# Reading substitutions in a minibinder against FMN reductase

The target is an FMN reductase from Pseudomonadota.

Target sequence: MSSALKVVALVGSPTSSATSRTLLLVRHLLEELRERINISVELVELAPIARSLGQALQRSEVEPQVERALATIESAQLLVAAAPVYRGSYPGLFKHLIDFIGLDALVDTPVLLAATGGSERHALVIDHQLRPLFSFLQAHTLPIGVYATPADFDGDRINSAALQARIQLAAERAAGHVAHVAAALPAPLRRIA

Starting binder sequence: NKGLSPKERKEQEEIEKEKAKLKKIYNKLSDKVEKIIKKIPGKEEKRIGKQLLRKARAGVRAGNFDTYLSFIGAFLKAFVLN

Backbone model:
């Protein structure tokens, strides 16, 4: 008998789009995770809270919906953090959201990083931009990350064997890390984790 | 709260009173869990325990009182009563 692992999936697109590839990539990652571990998913989308977030200069000023999003992220046992590439990096409002995360809230939290961009030239955004951000918060960023372009998709389906294999591997590595951490729990905690 | 009927306002006030009560119970129990975690002899086990408590506390702030209150209760039962 085990409780589901709390997975929080952060979709860092600051605007809504019917063709959101970042959300689509996250959904495929979550599907592969469900195949490997028992998870409970909470989705945090930046777009619905972007204007409210942008009005705040510090966390004490945020509206309840933004505070709930921040607390939800901070509760993650596994964080899937995904962002579209804006100007060679993550969006400014993505950084603004992360600026409000508690400095010790994500310590040792496993983070699976993902990004979407217009071309393969930006694939290093994961290692050069996203990873340093979460590493500053002392998160356990998994070494693997997942990058996708529009060419990798046909509608809602993945149309790239390489991307499909990468998503499967990322889910496998995340599941393996979570299982390793669970095995290190004191016996009473293993019974309730 | 603008546009709430008198009945809806009273109902909202009762909800907030129950939230405050649950928060006080949670705070007391989470403090007990923290003391237990500090006494865990293994360094790695203590680190993991601290992380779990931090996540539970964040979940309560996100509004998931019932889930995380039950989690804290099960933790105390496992460590105190066994």
């Amino acid at each position: 008998m085990s409780s589901a692992l709390k997975v929080v999936a952060l979709v860092g697109s600051p605007t809504s789009s019917a063709t959101s590839r970042t959300l689509l990539l996250v959904r495929h990652l979550l599907e592969e995770l469900r195949e490997r571990i028992n998870i409970s998913v909470e989705l945090v989308e930046l777009a619905p809270i972007a204007r409210s977030l942008g009005q705040a200069l510090q966390r004490s000023e945020v509206e309840p919906q933004v505070e709930r999003a921040l607390a939800t992220i901070e509760s993650a046992q596994l964080l899937v953090a995904a962002a579209p590439v804006y100007r060679g990096s993550y969006p400014g409002l993505f950084k603004h959201l992360i600026d409000f995360i508690g400095l010790d809230a994500l310590v040792d939290t496993p983070v699976l990083l993902a990004a979407t961009g217009g071309s393969e030239r930006h694939a290093l955004v994961i290692d050069h931009q996203l990873r340093p951000l979460f590493s500053f918060l002392q998160a356990h960023t998994l070494p693997i990350g997942v990058y996708a372009t529009p060419a990798d998709f046909d509608g809602d389906r993945i149309n790239s064997a390489a991307l499909q294999a990468r998503i499967q591997l990322a889910a496998e590595r995340a599941a393996g890390h979570v299982a390793h951490v669970a095995a290190a729990l004191p016996a009473p905690l293993r019974r309730i984790a | 709260n603008k546009g709430l009927s008198p009945k809806e306002r009273k109902e909202q006030e009762e909800i907030e009173k129950e939230k405050a009560k649950l928060k006080k119970i949670y705070n007391k129990l989470s403090d007990k869990v923290e003391k237990i975690i500090k006494k865990i002899p293994g360094k790695e086990e203590k680190r993991i325990g601290k992380q779990l408590l931090r996540k539970a506390r964040a979940g309560v702030r996100a509004g998931n009182f019932d889930t995380y209150l039950s989690f804290i209760g099960a933790f105390l039962k496992a460590f105190v009563l066994n």

Every structure and every effect on binding described here is predicted by computation rather than measured.

## 1. Q51W and A74Q

With Q51W and A74Q, the binder ranks higher than the start, and this becomes the working design. On binder helix 2, Gln51 hydrogen-bonds to the backbone of target Asp108. Trp51 bonds instead to the target's Val107 backbone and lies against Gln77, Asp108 and Thr109. Position 74, on helix 3, only grazes the target before and after, and binder Arg54 loses its bond to the backbone of target Asp104. The broad indole ring may explain the gain, but neither substitution is tested alone.

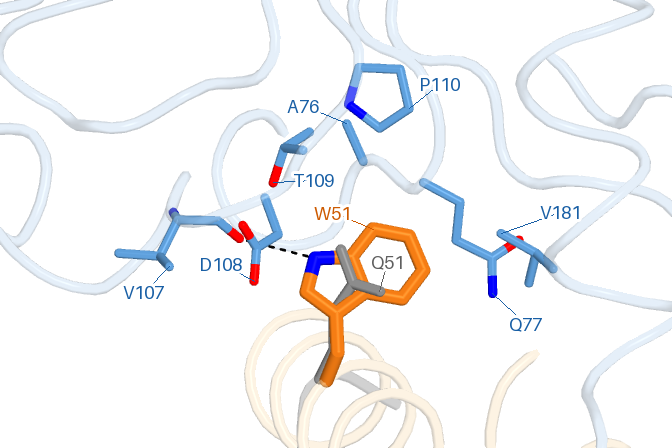
Q51W near target Gln77, Val107, Asp108 and Thr109, with the old side chain gray, the new one orange and target residues blue. The close-ups each come from a single predicted structure, whose polar contacts are dashed; the description keeps to bonds found in a majority of the models.

## 2. R54V and N82I

R54V and N82I are predicted to be tolerated, with no gain, and are not kept. Arg54 on binder helix 2 rests against target Ala105, which the shorter valine hardly reaches. Binder position 82, at the chain's end, makes no lasting contact as either residue. In this pose, the long arginine seems to contribute little.

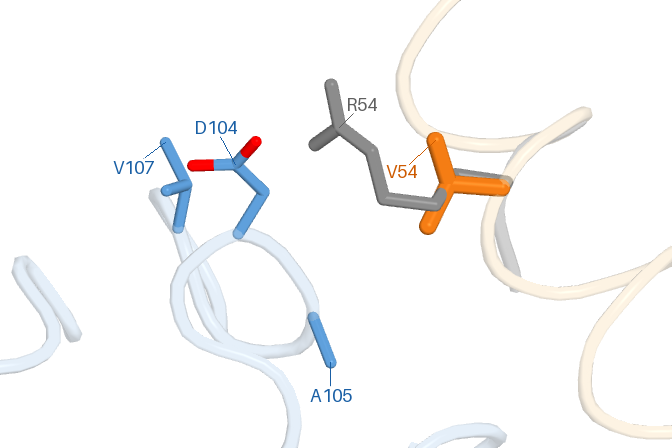
R54V beside target Asp104, Ala105 and Val107.

## 3. L52Q

L52Q ranks about level with the working design, which stays as it is. Leu52 on binder helix 2 makes a hydrophobic contact with target Leu185 that the polar glutamine gives up. Elsewhere, binder Ser70 gains a hydrogen bond to target Ser3. Either the leucine contact matters little or the two changes offset each other.

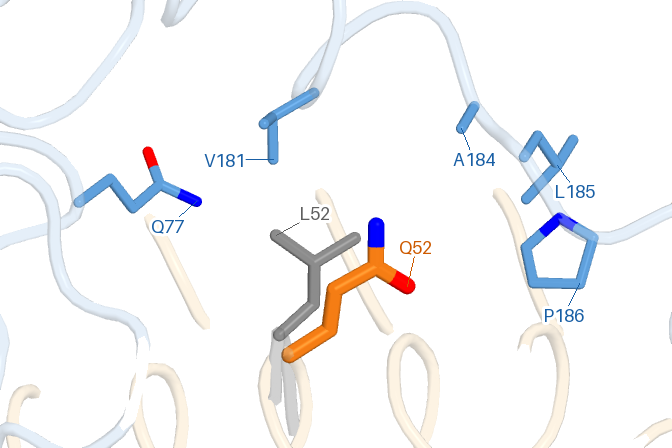
L52Q with target Ala184, Leu185 and Pro186.

## 4. A78W

The A78W design is predicted to bind about equally well and is set aside. Ala78 on binder helix 3 has no steady partner, whereas tryptophan reaches target Pro188. Meanwhile, binder Phe79 loses touch with target Leu189, so the extra bulk may simply trade one nonpolar contact for another.

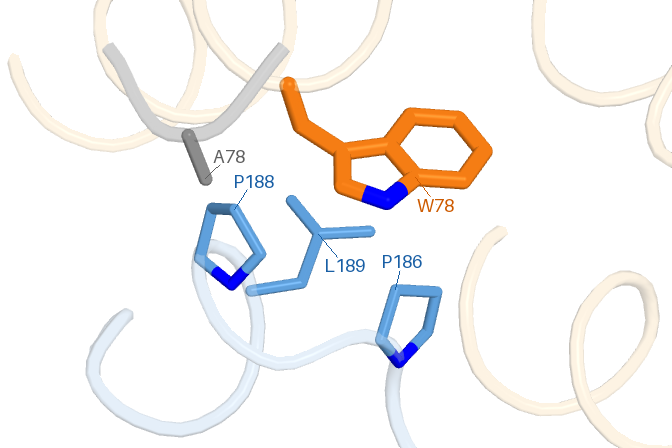
A78W near target Pro186, Pro188 and Leu189.

## 5. I36S and Y68I

Pairing I36S with Y68I leaves the ranking essentially unchanged, and neither is carried forward. Position 36 on binder helix 1 does not engage the target as either residue. On helix 3, Tyr68 leans against target Lys6, and isoleucine drops that contact. The aromatic ring therefore appears dispensable here.

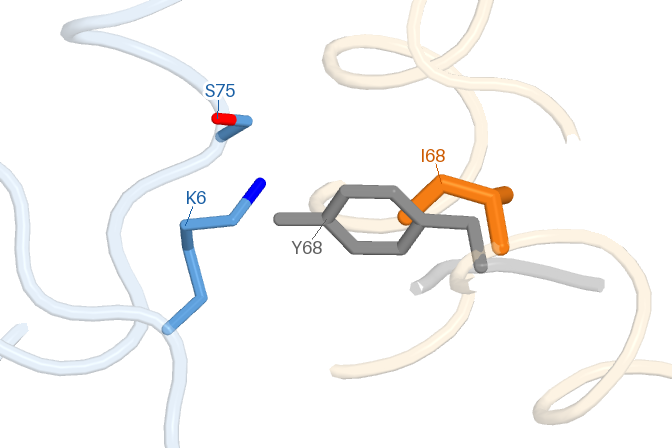
Y68I with target Lys6 and Ser75.

## 6. I48V and A58G

Together, I48V and A58G are predicted to be highly damaging and are discarded. Both lie on binder helix 2. Position 48 keeps a nonpolar contact, moving from target Ala184 to Leu185. Binder Ala58 sits snugly against target Glu74 and Ser75, while glycine only brushes Ala71 and Ser75. Glycine both removes a methyl group and tends to destabilize helices, making it the likelier cause. New hydrogen bonds from binder Trp51 and Arg54 do not compensate.

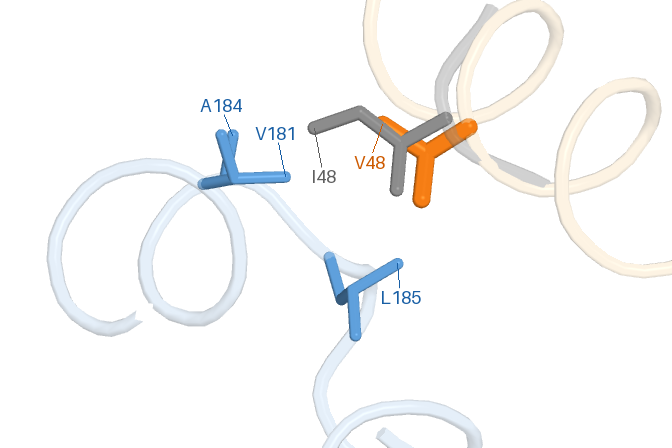
I48V beside target Val181, Ala184 and Leu185.

## 7. K55R and A62G

The design with K55R and A62G ranks lower and is not kept. Lys55 on binder helix 2 hydrogen-bonds to target Thr109 and to the backbone of Glu74, Ala76 and Ala105. Arginine loses the Ala76 and Thr109 bonds, perhaps because its flat guanidinium group fits this cluster of oxygens less well than a compact amine. Binder Gly62 also loosens the contact that alanine makes with target Ala71 and Thr72, so either substitution could be responsible.

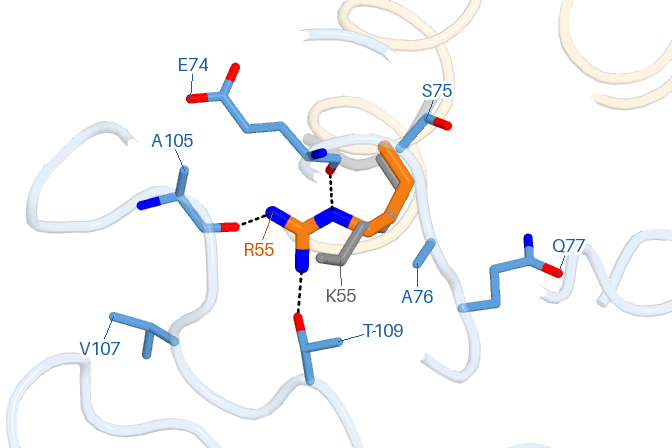
K55R among target Glu74, Ala76, Ala105 and Thr109.

## 8. G63E

With G63E alone, the binder is predicted to bind much more tightly, and the substitution joins the working design. Gly63, in the loop after binder helix 2, has no stable contact, but glutamate lies against target Arg68. Their opposite charges plausibly help, although no salt bridge is modelled.

The pose also shifts. Binder Arg54 regains its bond to the target's Asp104 backbone, binder Thr67 and Phe71 engage target Lys6, and binder Phe75 leaves target Leu189. Some of the benefit may come from this resettling.

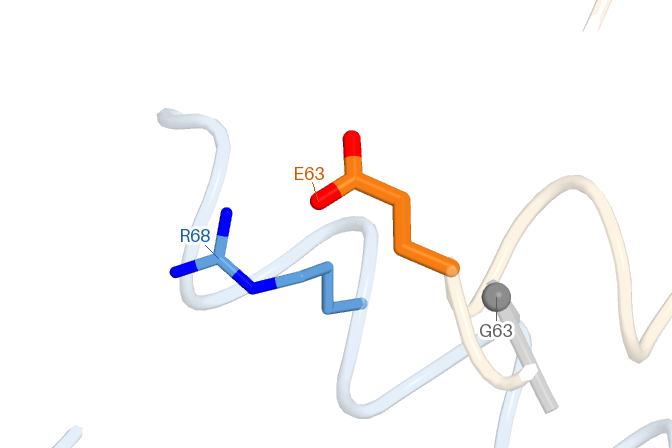
G63E next to target Arg68.

## 9. R47E and E63I

R47E and E63I make the design less likely to bind, by the model, and both are dropped. Arg47 on binder helix 2 forms a salt bridge with target Asp108, which a negatively charged glutamate cannot maintain. Binder Ile63 only skims target Arg68. Each substitution removes a charge that complements the target, so both may contribute.

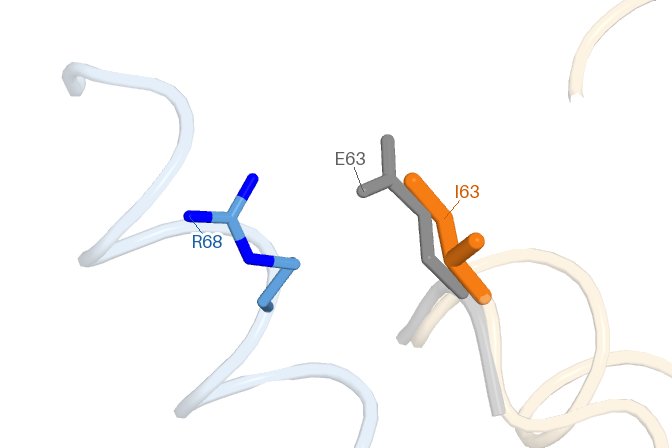
E63I next to target Arg68.

## 10. R54M and E63K

Combining R54M and E63K gives a design that ranks far lower, so the working design stands. Binder Met54 still touches target Ala105 but cannot donate arginine's hydrogen bond to the Asp104 backbone. Binder Lys63 loses contact with target Arg68, as might be expected of two positive charges. Since replacing Arg54 is tolerated in design 2, the charge reversal is the stronger suspect, though that comparison predates the shift in pose.

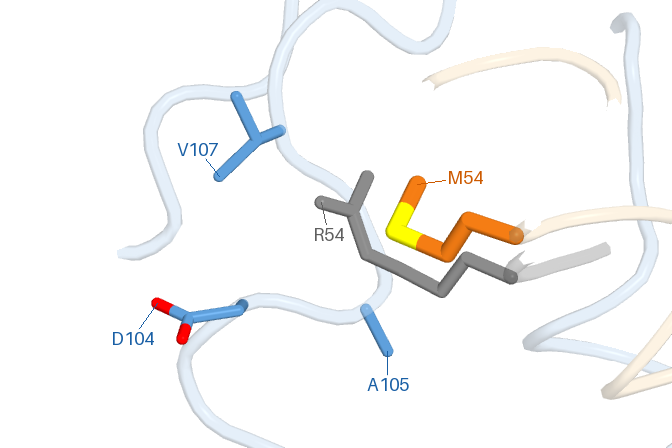
R54M with target Asp104, Ala105 and Val107.

## 11. W51Q and T67D

W51Q with T67D is predicted to be neutral, and the pair is not adopted. Binder Gln51 keeps the bond to the target's Val107 backbone but lacks the ring's contacts with Gln77 and Asp108. On binder helix 3, Asp67 turns a hydrogen bond with target Lys6 into a salt bridge, while approaching the like-charged target Glu42. Binder Arg61 also gains a salt bridge to target Glu67. Gains and losses may cancel, and tryptophan appears not to be essential in this combination.

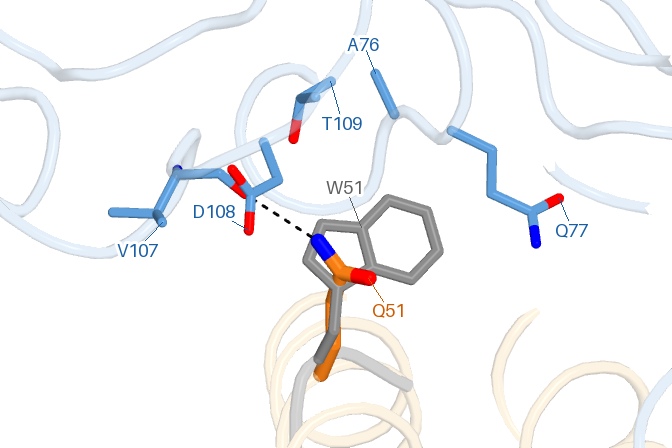
W51Q near target Gln77, Val107 and Asp108.

## 12. E45L and A62R

The model finds the design with E45L and A62R far less likely to bind, and it is discarded. In the working design's helix 2, Glu45 meets target Pro186 and Leu189, and Ala62 fits against target Ala71 and Thr72. The variant cannot be placed reliably, so its contacts are unknown. One reasonable inference is that arginine is too large for the space between the binder and target helices.

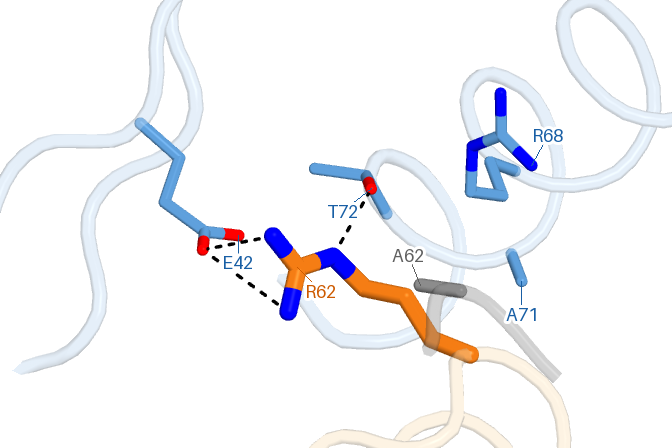
A62R with target Arg68, Ala71 and Thr72.

## 13. A58W and A78Y

A58W and A78Y together are predicted to weaken binding greatly, and neither is retained. Binder Ala58 contacts target Glu74 and Ser75, and binder Ala78 now touches target Leu189, but the variant yields no trustworthy arrangement to compare. Position 78 accepts a large ring in design 4, which points toward crowding at 58. Read alongside design 6, this suggests that alanine is close to the size that fits there.

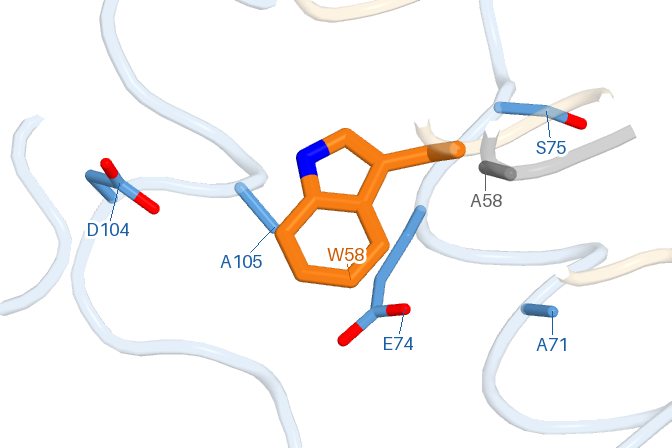
A58W beside target Ala71, Glu74 and Ser75.

## 14. R54E and E63Q

With R54E and E63Q, the binder is predicted to bind worse, leaving the working design unchanged. Binder Glu54 loses arginine's contacts with target Asp104 and Ala105, possibly repelled by the aspartate. Binder Gln63 still lies against target Arg68 but offers no complementary charge. Farther away, binder Phe71 parts from target Lys6, and binder Gln74 from target Gln77. The two substitutions' effects cannot be separated.

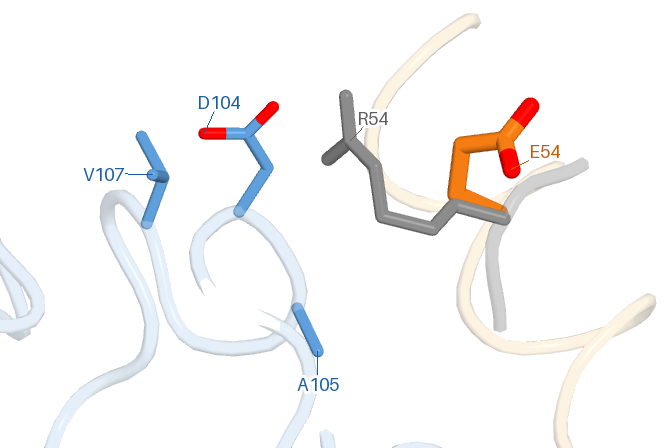
R54E near target Asp104, Ala105 and Val107.

## 15. K55Q and Q74S

The design carrying K55Q and Q74S ranks much lower and is set aside. Of lysine's hydrogen bonds, binder Gln55 keeps only the one to the target's Ala76 backbone. Binder Ser74 loses glutamine's bond to target Gln77. The pose shifts too, and binder Phe71 comes away from target Lys6 and Gln77. A shorter, neutral side chain at 55 probably cannot hold the same network together, though position 74 may share the blame.

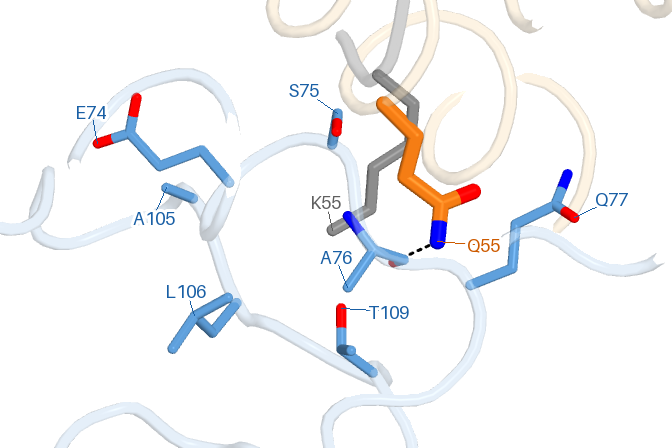
K55Q among target Glu74, Ser75, Ala76, Ala105 and Thr109.

## 16. A62D and Q74D

A62D plus Q74D is predicted to be severely damaging, and both are dropped. Binder Ala62 ordinarily nestles against target Ala71 and Thr72, while binder Gln74 bonds to target Gln77. The variant's placement is too uncertain for contacts to explain the result. Burying a carboxylate where a methyl group sits would be costly, which makes position 62 a plausible cause.

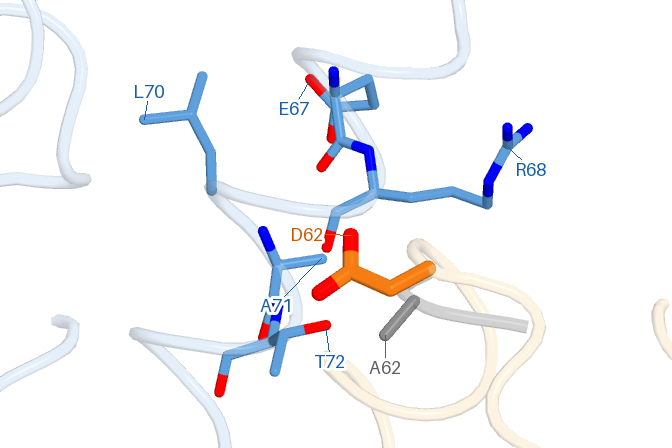
A62D laid onto the working design's pose, near target Glu67, Arg68, Ala71 and Thr72.

## 17. G59S and K77I

G59S and K77I produce a design predicted to bind better, and it becomes the working design. Position 59 on binder helix 2 only grazes target Ser75 as either residue. On helix 3, Ile77 gives up lysine's faint contact with target Pro188. These contacts do not explain the gain. Replacing a helical glycine might steady the binder's own fold, but that is conjecture.

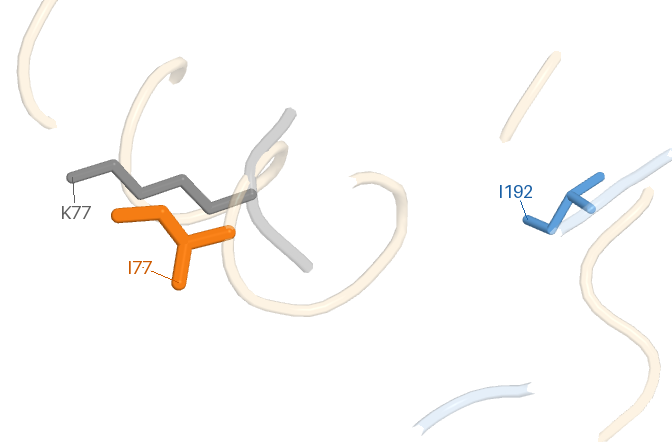
K77I shown with target Ile192.

## 18. K55S and A62D

With K55S and A62D, the design ranks far lower and is not kept. No dependable complex emerges, so any explanation rests on the old contacts. Serine is probably too short to reproduce binder Lys55's bonds to target Glu74, Ala76, Ala105 and Thr109. Aspartate again puts a charge where binder Ala62 meets target Ala71 and Thr72.

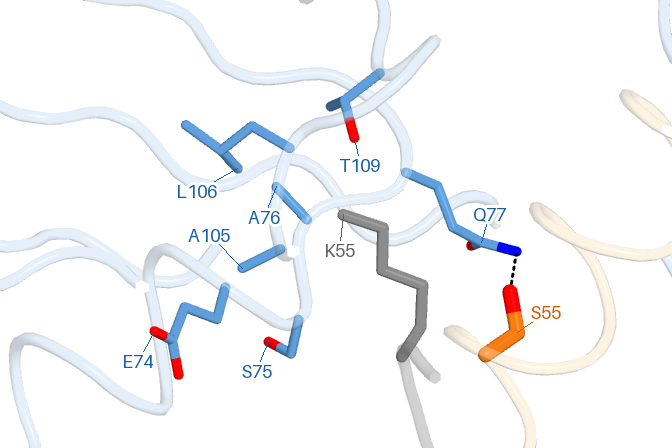
K55S with target Glu74, Ala76, Ala105 and Thr109.

## What the predictions favor

The best overall is design 17, which carries Q51W, G59S, G63E, A74Q and K77I. It ranks far higher than the start, and its interface is predicted with confidence.

Final binder sequence: NKGLSPKERKEQEEIEKEKAKLKKIYNKLSDKVEKIIKKIPGKEEKRIGKWLLRKARASVRAENFDTYLSFIGQFLIAFVLN

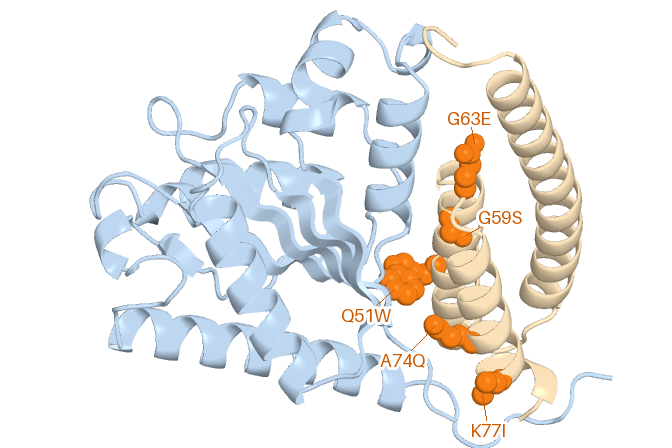
The whole final complex, with the target pale blue, the binder pale orange and side chains that differ from the start as orange spheres.

Binder helix 2 carries most of the interface. The predictions favor lysine at 55, bonding to target Thr109 and nearby backbone oxygens, and alanine at 58 and 62, close against the target helix from Ala71 to Ser75. This evidence comes from paired substitutions, but every design that alters one of these positions ranks lower.

Around that core, complementary charges are favored. The clearest case is binder Glu63 beside target Arg68, with less direct support for binder Arg47 opposite target Asp108 and binder Arg54 by target Asp104. Binder position 51 suits a hydrogen-bond donor for the target's Val107 backbone, with tryptophan adding surface contact. On helix 3, Thr67, Phe71 and Gln74 meet the target around Lys6 and Gln77. Binder Ser59 and Ile77 are favored as a pair, for unclear reasons.

The predictions argue against replacing the binder's Lys55, against glycine or bulky residues at 58 and 62, and against a charge at 62. They also disfavor acidic residues at 47 and 54, and any loss or reversal of the negative charge at 63.